Designing a nanobody against a YlxR domain protein

An arginine projects from a helix of our target, the YlxR domain-containing protein of [Eubacterium] brachy, and the starting nanobody gathers acidic side chains around it. Every structure and outcome here is computed rather than measured, reflecting how a structure prediction model rates each interface.

The target: MTRRNKTPYPMRKCVGCNISKNKEELFRISCHNDEIKVDIDGKAMGRGVYLCKNEQCLDRAVKRKSFYRAYGKQLPEKEENWLREKIRKEKNE

The starting nanobody: QVQLVESGGGLVQVGGSLRLSCVVSGSISNDYLMGWYRQAPGKRREMVADIDPDGEIDYAGSVKGRFTISRDNAKKTSYLQMNNVKPEDTGVYYCRLFSLKDYWGQGTQVTVSS

In silico complex, binder last:
């Protein structure tokens, strides 16, 4: 009868794949004062949206308009490009 | 640990139908994103369809309305039903399982003939 509270770390659902993962494995995107940005430090204000660090999940989230549903506007091209480049750099390492 | 085995590829006539299967073996929960991709000679591998643990499905625009993805969690199997096939559907079809790691099958050839 054990519930899902047994993980040692906070879990969040990726908006791309809908899989719950440790918060530390995910990008956090936030929106504050109508400005969407990637929250590198975990300190940005606003409601968080979480995303796996891979291109499939990014593509899926963009195509499904996950950021529009959460924030009322699309992920800006600048932030999308930053995320994609960060993913590709880590994949190569 | 986790292996993906595609089957069901082959020769099919334009306008015909074909059903691809992807069987997942190994120790795995149902918490994964299952996808089908395809690659024609000289082209990049492209997403065709995927289905997540909540049953939400995406299709590439070129196949929407003609192809149907499904999954049977009890059998650990994903299906791609290809209807009204066209010559441009020719290629190698791969299943992909994304969870903590990213797994690909070896591919199955689909050839659409007139």
């Amino acid at each position: 009868m054990t519930r899902r509270n047994k993980t040692p770390y906070p879990m969040r659902k990726c908006v791309g794949c809908n899989i719950s993962k440790n918060k530390e494995e995910l990008f956090r995107i936030s929106c504050h004062n109508d400005e969407i940005k990637v929250d590198i430090d975990g300190k940005a204000m606003g409601r968080g949206v979480y995303l796996c660090k891979n291109e499939q999940c990014l593509d899926r989230a963009v195509k499904r308009k996950s950021f529009y549903r959460a924030y009322g506007k699309q992920l800006p091209e600048k932030e999308e490009n930053w995320l994609r480049e960060k993913i590709r750099k880590e994949k190569n390492e | 640990q986790v292996q993906l085995v595609e089957s069901g590829g082959g020769l099919v006539q334009v306008g015909g139908s074909l059903r691809l299967s992807c069987v997942v073996s190994g120790s795995i929960s149902n918490d994964y994103l299952m996808g089908w991709y395809r690659q024609a000679p000289g082209k990049r591998r492209e997403m065709v369809a995927d289905i997540d643990p909540d049953g939400e499905i995406d299709y590439a625009g070129s196949v929407k309305g003609r192809f149907t993805i499904s999954r049977d969690n009890a059998k650990k199997t994903s299906y791609l039903q290809m209807n009204n096939v066209k010559p441009e559907d020719t290629g190698v079809y791969y299943c992909r399982l994304f969870s903590l790691k990213d797994y690909w099958g070896q591919g199955t050839q689909v050839t659409v003939s007139s």

Numbering runs sequentially along each chain, without an antibody scheme. That arginine is Arg60, and it forms salt bridges with Asp50, Asp52 and Asp58 in the binder's second binding loop, CDR2. The binder's CDR1 rests against target Cys17 and Ile19, while its CDR3 reaches Lys21 and a cluster of target cysteines. Each mutant is made from the running best and compared with it, beginning with this design.

The first mutant combines Asp50Glu, Ile57Trp and Phe98Asn, and predicted binding is reduced. In CDR2, Asp50 pairs with target Arg60 and Ile57 only grazes it, while Phe98 in CDR3 lies against target Cys17, Cys52, Asn54 and Cys57. Asparagine would cover less of that surface, but the mutant cannot be placed reliably, so the cause is uncertain.

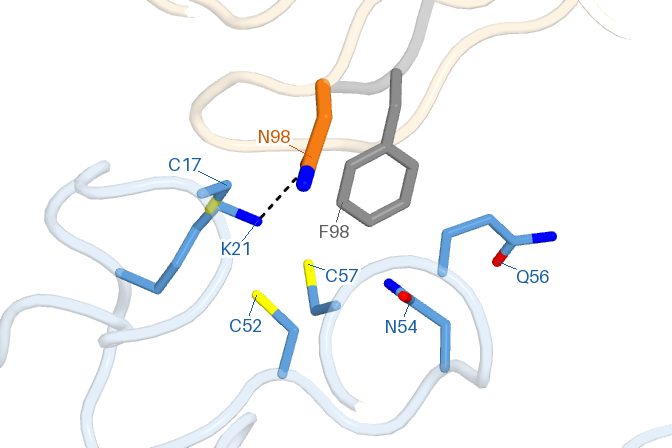
Phe98Asn is shown near target Cys17, Cys52 and Cys57, with the old side chain gray, the new one orange and target residues blue. The close-ups each come from a single predicted structure, whose polar contacts are dashed; the text counts only contacts that most of the models share.

With Tyr32Phe and Pro53Gly, predicted affinity decreases. Tyr32 in CDR1 brushes target Ile19, and Pro53 in CDR2 sits against it. No dependable complex emerges, though replacing rigid proline with flexible glycine could loosen the loop.

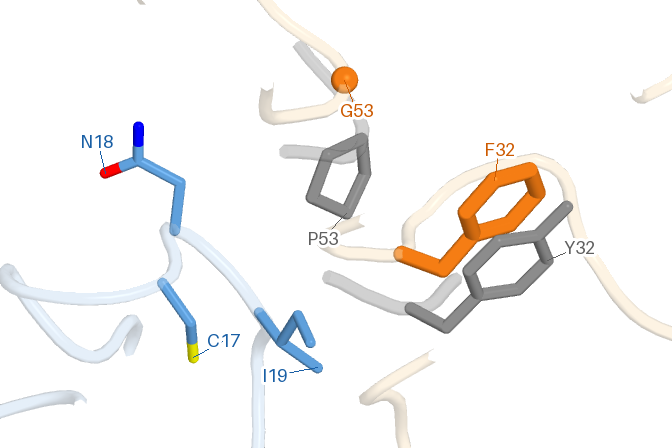
Pro53Gly and Tyr32Phe appear beside target Asn18 and Ile19.

Asp52Lys with Leu100Ala is predicted to be damaging. Binder Asp52 hydrogen-bonds to target Asn18 besides pairing with Arg60, whereas Leu100 in CDR3 has no steady partner. The new arrangement is uncertain, but a lysine would plausibly repel the arginine.

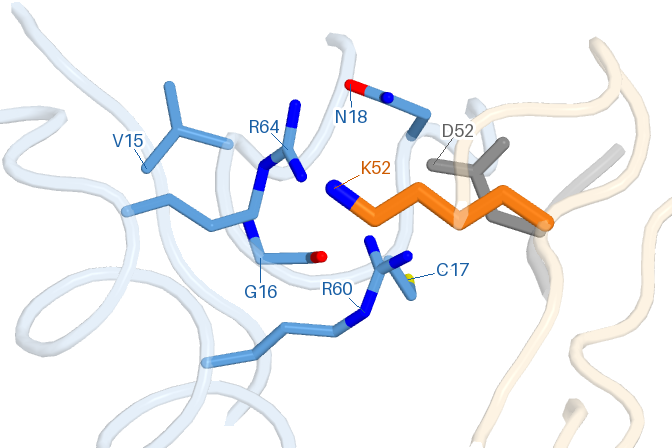
Asp52Lys is laid onto the earlier pose, near target Asn18 and Arg60.

Next come Asp52Ser and Asp58Tyr, and predicted binding is reduced. Each removes a CDR2 carboxylate that pairs with target Arg60. Lost charge attraction is a reasonable inference, although the new contacts are unresolved.

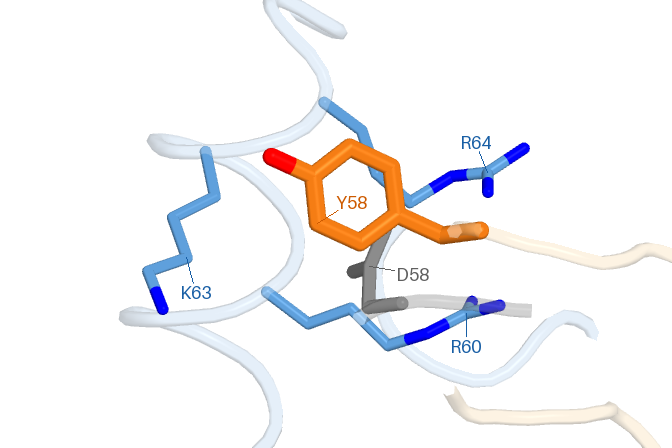
Asp58Tyr is drawn with target Arg60, Lys63 and Arg64.

Ile51Thr, Asp52Glu and Asp58Thr together lower predicted affinity. Binder Ile51 hardly meets target Arg60, but of that arginine's acidic partners, one is lengthened and another neutralized. Without a trustworthy structure, we cannot separate these effects.

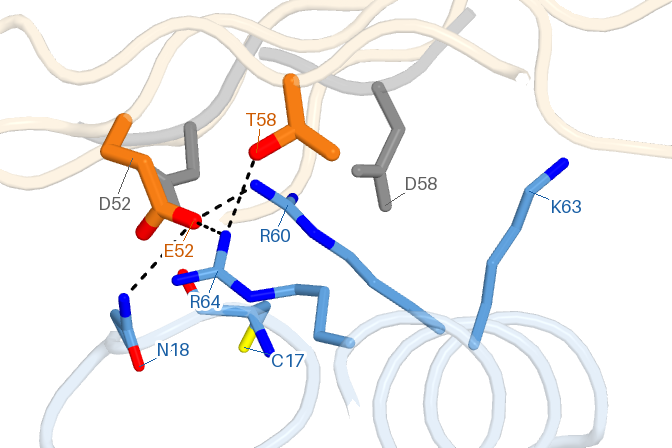
Asp52Glu and Asp58Thr appear with target Asn18, Arg60 and Arg64.

For Asp31His, Ile51Trp and Ile57Trp, predicted binding is reduced. Asp31 in CDR1 leans on target Ile19, and both isoleucines skim Arg60. Bulky tryptophans might distort CDR2, though the mutant's placement is too doubtful to tell.

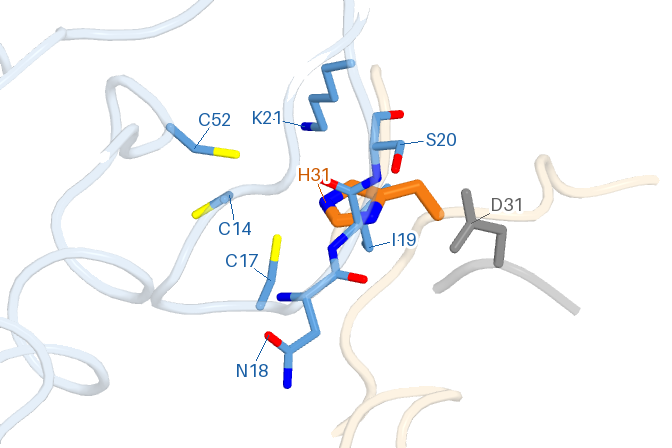
Asp31His is laid onto the earlier pose, near target Ile19 and Ser20.

Now take Phe98His and Lys101Arg, both in CDR3: predicted binding is greatly improved. His98 still lies against target Cys17 and Cys57, and its polar ring adds a hydrogen bond to Lys21 that phenylalanine cannot make. Binder Leu100 also settles against Lys21, and framework Tyr37 against target Gln56, although binder Arg96 loses its hydrogen bond to Gln56. Position 101 has no steady contact before or after, so histidine seems the likelier contributor, but it is not tested alone. This mutant becomes the running best.

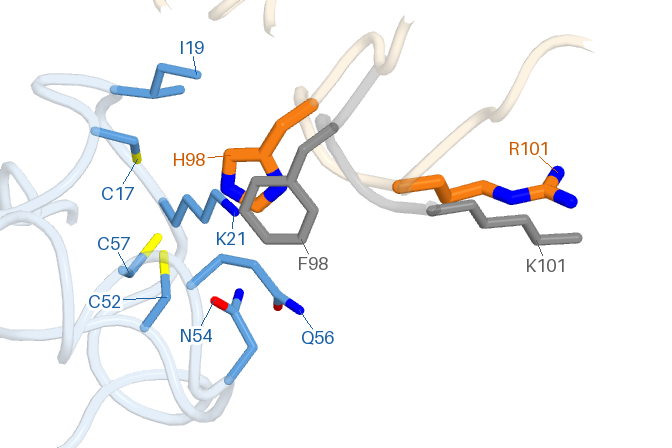
Phe98His and Lys101Arg are shown with target Cys17, Lys21 and Cys57.

With Asp52Asn and Asp54Asn, predicted affinity decreases sharply. These CDR2 aspartates form salt bridges to target Arg60 and Lys13, respectively. The asparagines make only glancing contact, and the hydrogen bond to target Asn18 disappears too. Since the side chains hardly change in size, charge is the likely explanation.

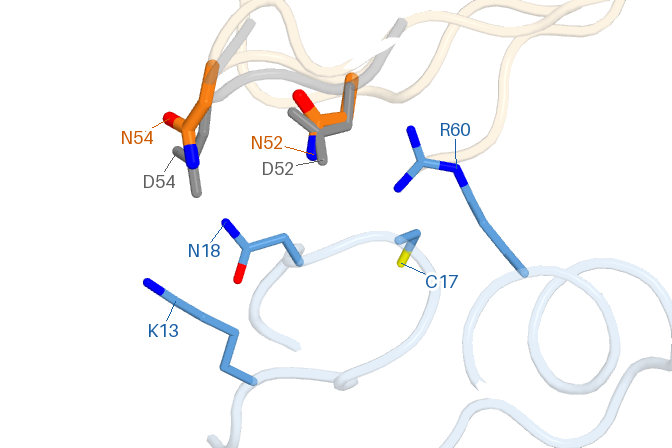
Asp52Asn and Asp54Asn appear beside target Lys13, Asn18 and Arg60.

Tyr32Glu, Asp52Leu and Asp54Thr are predicted to be very damaging together. The same CDR2 acids are removed, and a new acid at binder position 32, near hydrophobic target Ile19, apparently cannot compensate. The model finds no convincing fit.

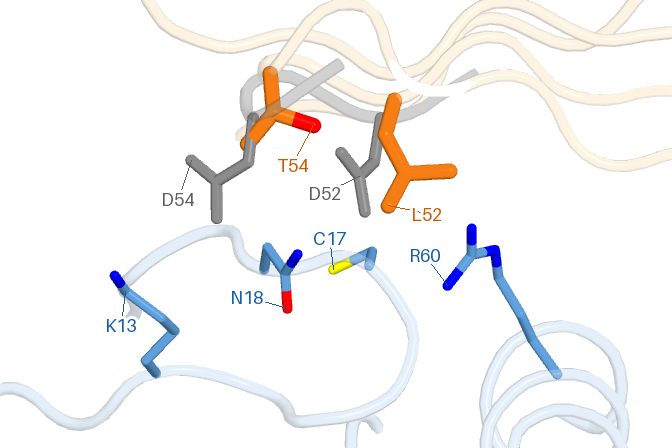
Asp52Leu and Asp54Thr are drawn with target Lys13, Asn18 and Arg60.

Pair Asp52Asn with His98Phe, and predicted binding is greatly reduced. The binder gives up both a charge facing target Arg60 and the ring that hydrogen-bonds to Lys21. Either could matter, and the resulting complex is too uncertain to interpret.

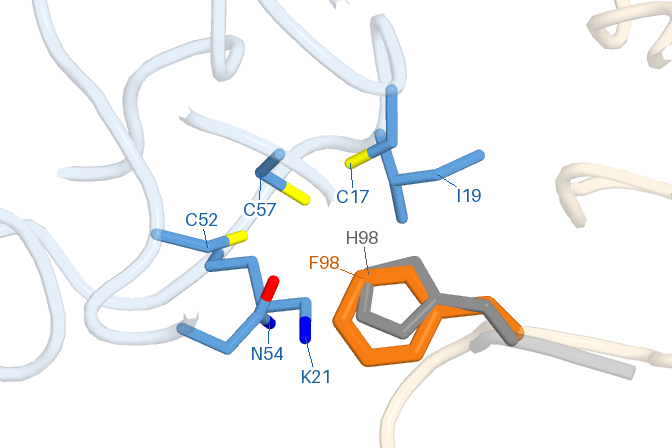
His98Phe is shown near target Cys17, Lys21 and Cys57.

For Pro53Tyr, Tyr59Phe and Ser99Val, predicted affinity falls steeply. Binder positions 59 in CDR2 and 99 in CDR3 keep their backbone hydrogen bonds to target Lys63 and Lys21. Tyr53, however, loses proline's contact with target Ile19, while its neighbors Asp52 and Asp54 lose packing against Asn18 and the bridge to Lys13, respectively. This suggests a disturbed CDR2 turn.

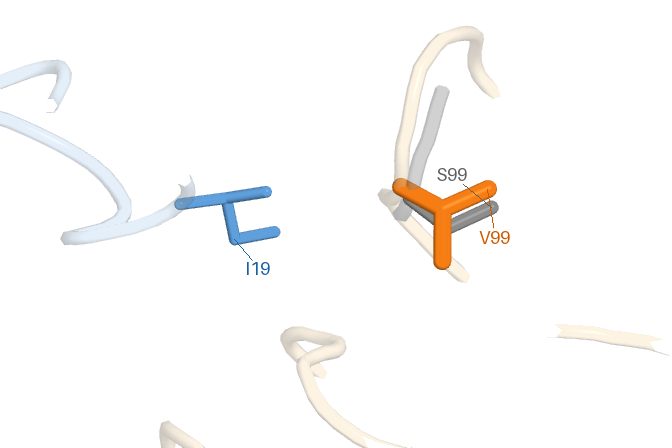
Ser99Val appears beside target Ile19.

The mutant carrying Asp52Phe, Pro53Ala and Glu56Asp has greatly reduced predicted binding. It removes an acid facing target Arg60, trims the residue against Ile19, and shortens the CDR2 acid that reaches target Arg64. Each could be costly, but no reliable structure shows which.

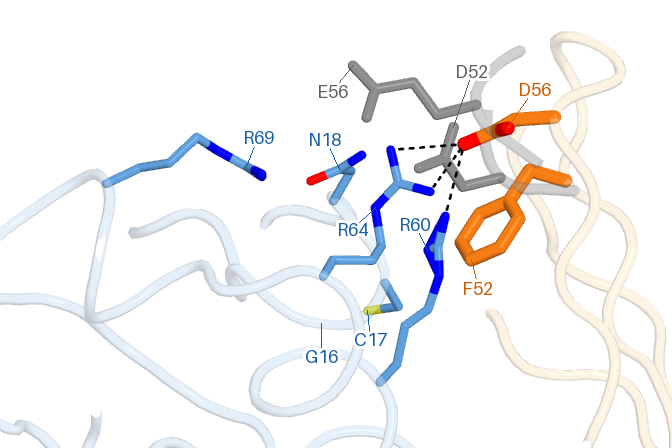
Asp52Phe and Glu56Asp are drawn with target Asn18, Arg60 and Arg64.

Leu33Tyr with Asp58Leu is predicted to be highly damaging. In the running best, Leu33 of CDR1 nestles against target Cys17 and Arg60, and binder Asp58 pairs with target Arg64. Crowding and lost charge are plausible causes, though the new contacts remain unknown.

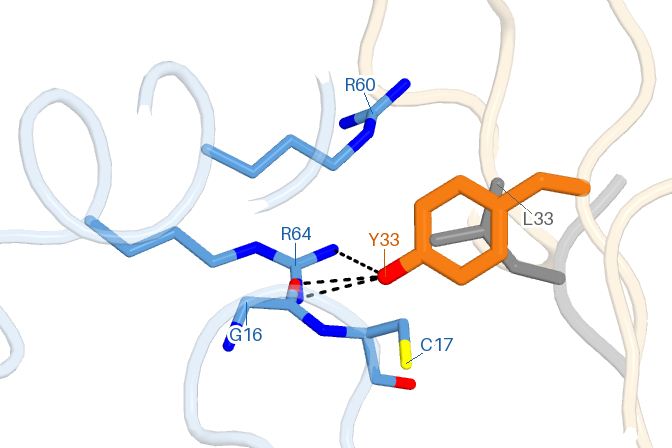
Leu33Tyr is shown near target Cys17 and Arg60.

With Asp50Glu and Leu100Asp, predicted affinity increases. Glu50 retains the salt bridge to target Arg60 but no longer packs against it. Asp100 gives up leucine's packing and only skirts target Lys21 and Glu25, while binder Arg44 comes near the like-charged target Arg88. These contacts do not explain the gain. Both substitutions enter the running best, including Asp50Glu, which fares poorly in different company in the first mutant.

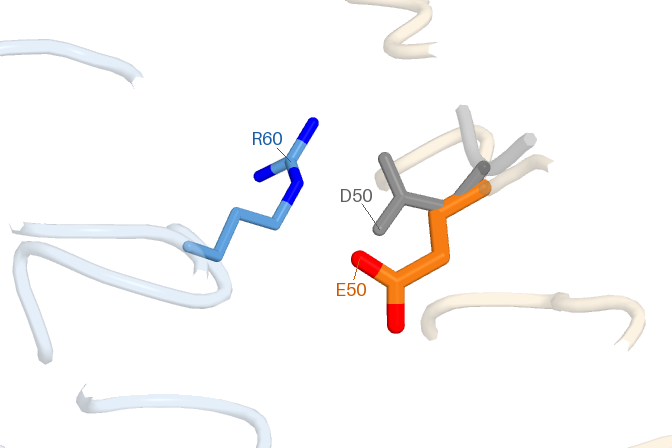
Asp50Glu appears beside target Arg60.

Combine Leu33Ile, Glu56Gln and Ser99Tyr, and predicted binding is strongly reduced. Ile33 keeps target Cys17 but loses Arg60. The binder's new glutamine still touches target Arg64, without the salt bridge or the backbone hydrogen bond to Arg60. Tyr99 trades a backbone bond to target Lys21 for packing against Ile19. Gains elsewhere, including a bridge from binder Asp52 to Arg64, apparently do not offset these losses.

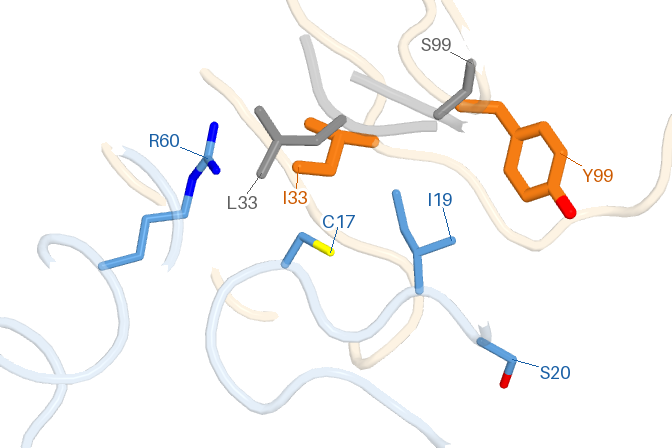
Leu33Ile and Ser99Tyr are drawn with target Cys17, Ile19 and Arg60.

Asp31Asn and Pro53Val leave predicted binding essentially unchanged. Asn31 eases away from target Ile19, while Val53 lies against both Asn18 and Ile19, suggesting that a compact hydrophobic residue can stand in for proline. Binder Asp54 loses its bridge to target Lys13, so that contact seems dispensable here. Neither substitution is kept.

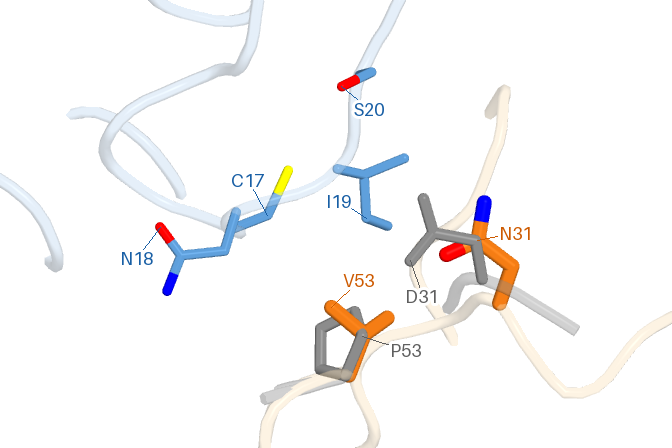
Pro53Val and Asp31Asn appear near target Asn18 and Ile19.

With Asp54Gly and Asp58Asn, predicted affinity decreases greatly. Gly54 cannot pair with target Lys13. Asn58 stays against target Lys63 and Arg64, but offers only a hydrogen bond to Arg60 in place of salt bridges to Arg60 and Arg64. Neutral residues seem a poor match for this basic surface.

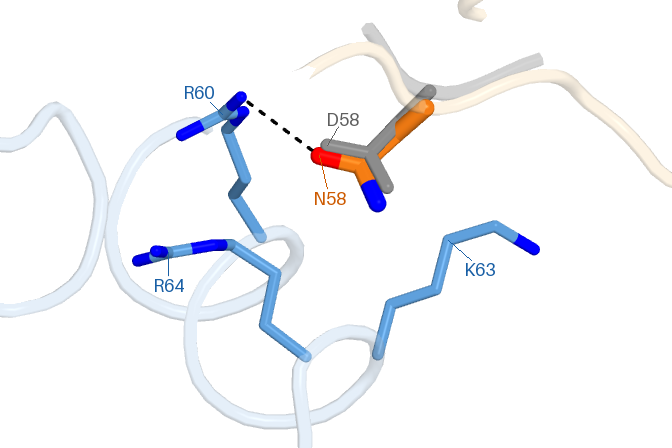
Asp58Asn is shown with target Arg60, Lys63 and Arg64.

Asp54Glu, His98Glu and Asp100Gln together are predicted to be advantageous. Glu54 keeps the bridge to target Lys13 and adds packing against Asn18. Glu98 gives up histidine's contacts with the target cysteines and Lys21 to pair with Arg60, and Gln100 hydrogen-bonds to the backbone of target Ser20. Binder Asp31 also bonds to that backbone, while Glu50 gains a bridge to target Arg64. Broader charge pairing may explain the gain, though no substitution is isolated. All three join the running best.

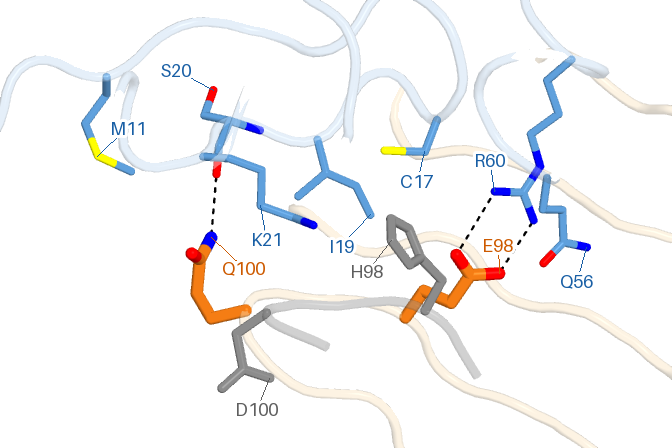
His98Glu and Asp100Gln are drawn with target Ser20, Lys21 and Arg60.

Asp31Glu with Ser99Ala is predicted to be tolerated, with about the same result as the running best. Glu31 keeps its contacts with target Ile19 and Ser20 and engages Ser20 further, to no evident benefit. Binder position 99 only brushes target Ile19 and Lys21 either way. The running best stays as it is.

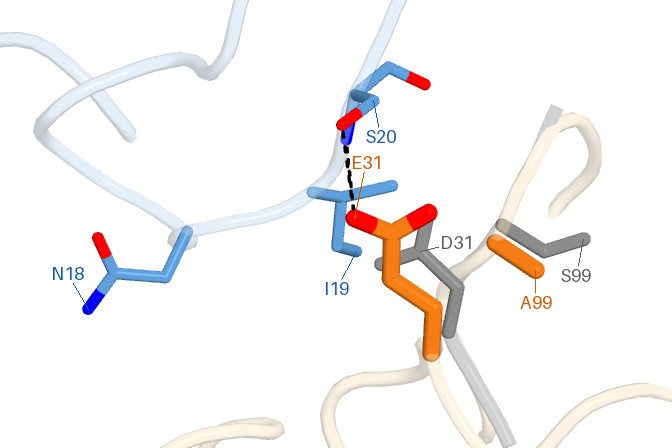
Asp31Glu and Ser99Ala appear beside target Ile19 and Ser20.

The best design overall carries Asp50Glu, Asp54Glu, Phe98Glu, Leu100Gln and Lys101Arg. Its interface is confidently modelled, and its predicted binding is greatly improved over the start.

Its sequence: QVQLVESGGGLVQVGGSLRLSCVVSGSISNDYLMGWYRQAPGKRREMVAEIDPEGEIDYAGSVKGRFTISRDNAKKTSYLQMNNVKPEDTGVYYCRLESQRDYWGQGTQVTVSS

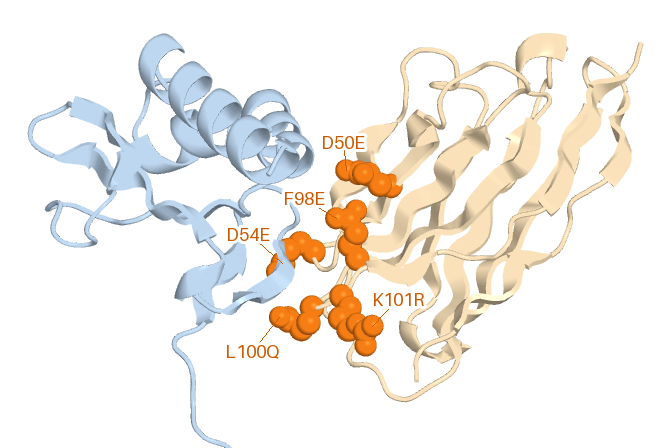
The whole final complex shows the target in pale blue and the binder in pale orange, with side chains that differ from the start as orange spheres.

So what does this target want? The predictions favor an acidic binder face spread across its arginines and lysines. In the final model, binder Glu50 and Glu98 pair with target Arg60, Glu50 and Asp52 with Arg64, Glu54 with Lys13, Glu56 with Arg69, and Asp58 with Lys63. Partners shift between designs, so the charged patch may matter more than any particular pairing.

Around that patch, the predictions favor leucine at binder position 33 against target Cys17 and Arg60, and proline or valine at 53 against target Ile19. They also favor hydrogen-bonding side chains at binder positions 31 and 100 for target Ser20, with binder Tyr37 and Arg96 meeting target Gln56. They disfavor bulky aromatics at 33 and 53 and, most consistently, the removal of CDR2 acids. These lessons all come from combined substitutions, but every mutant that replaces the binder's Asp52, even with glutamate, has lower predicted affinity.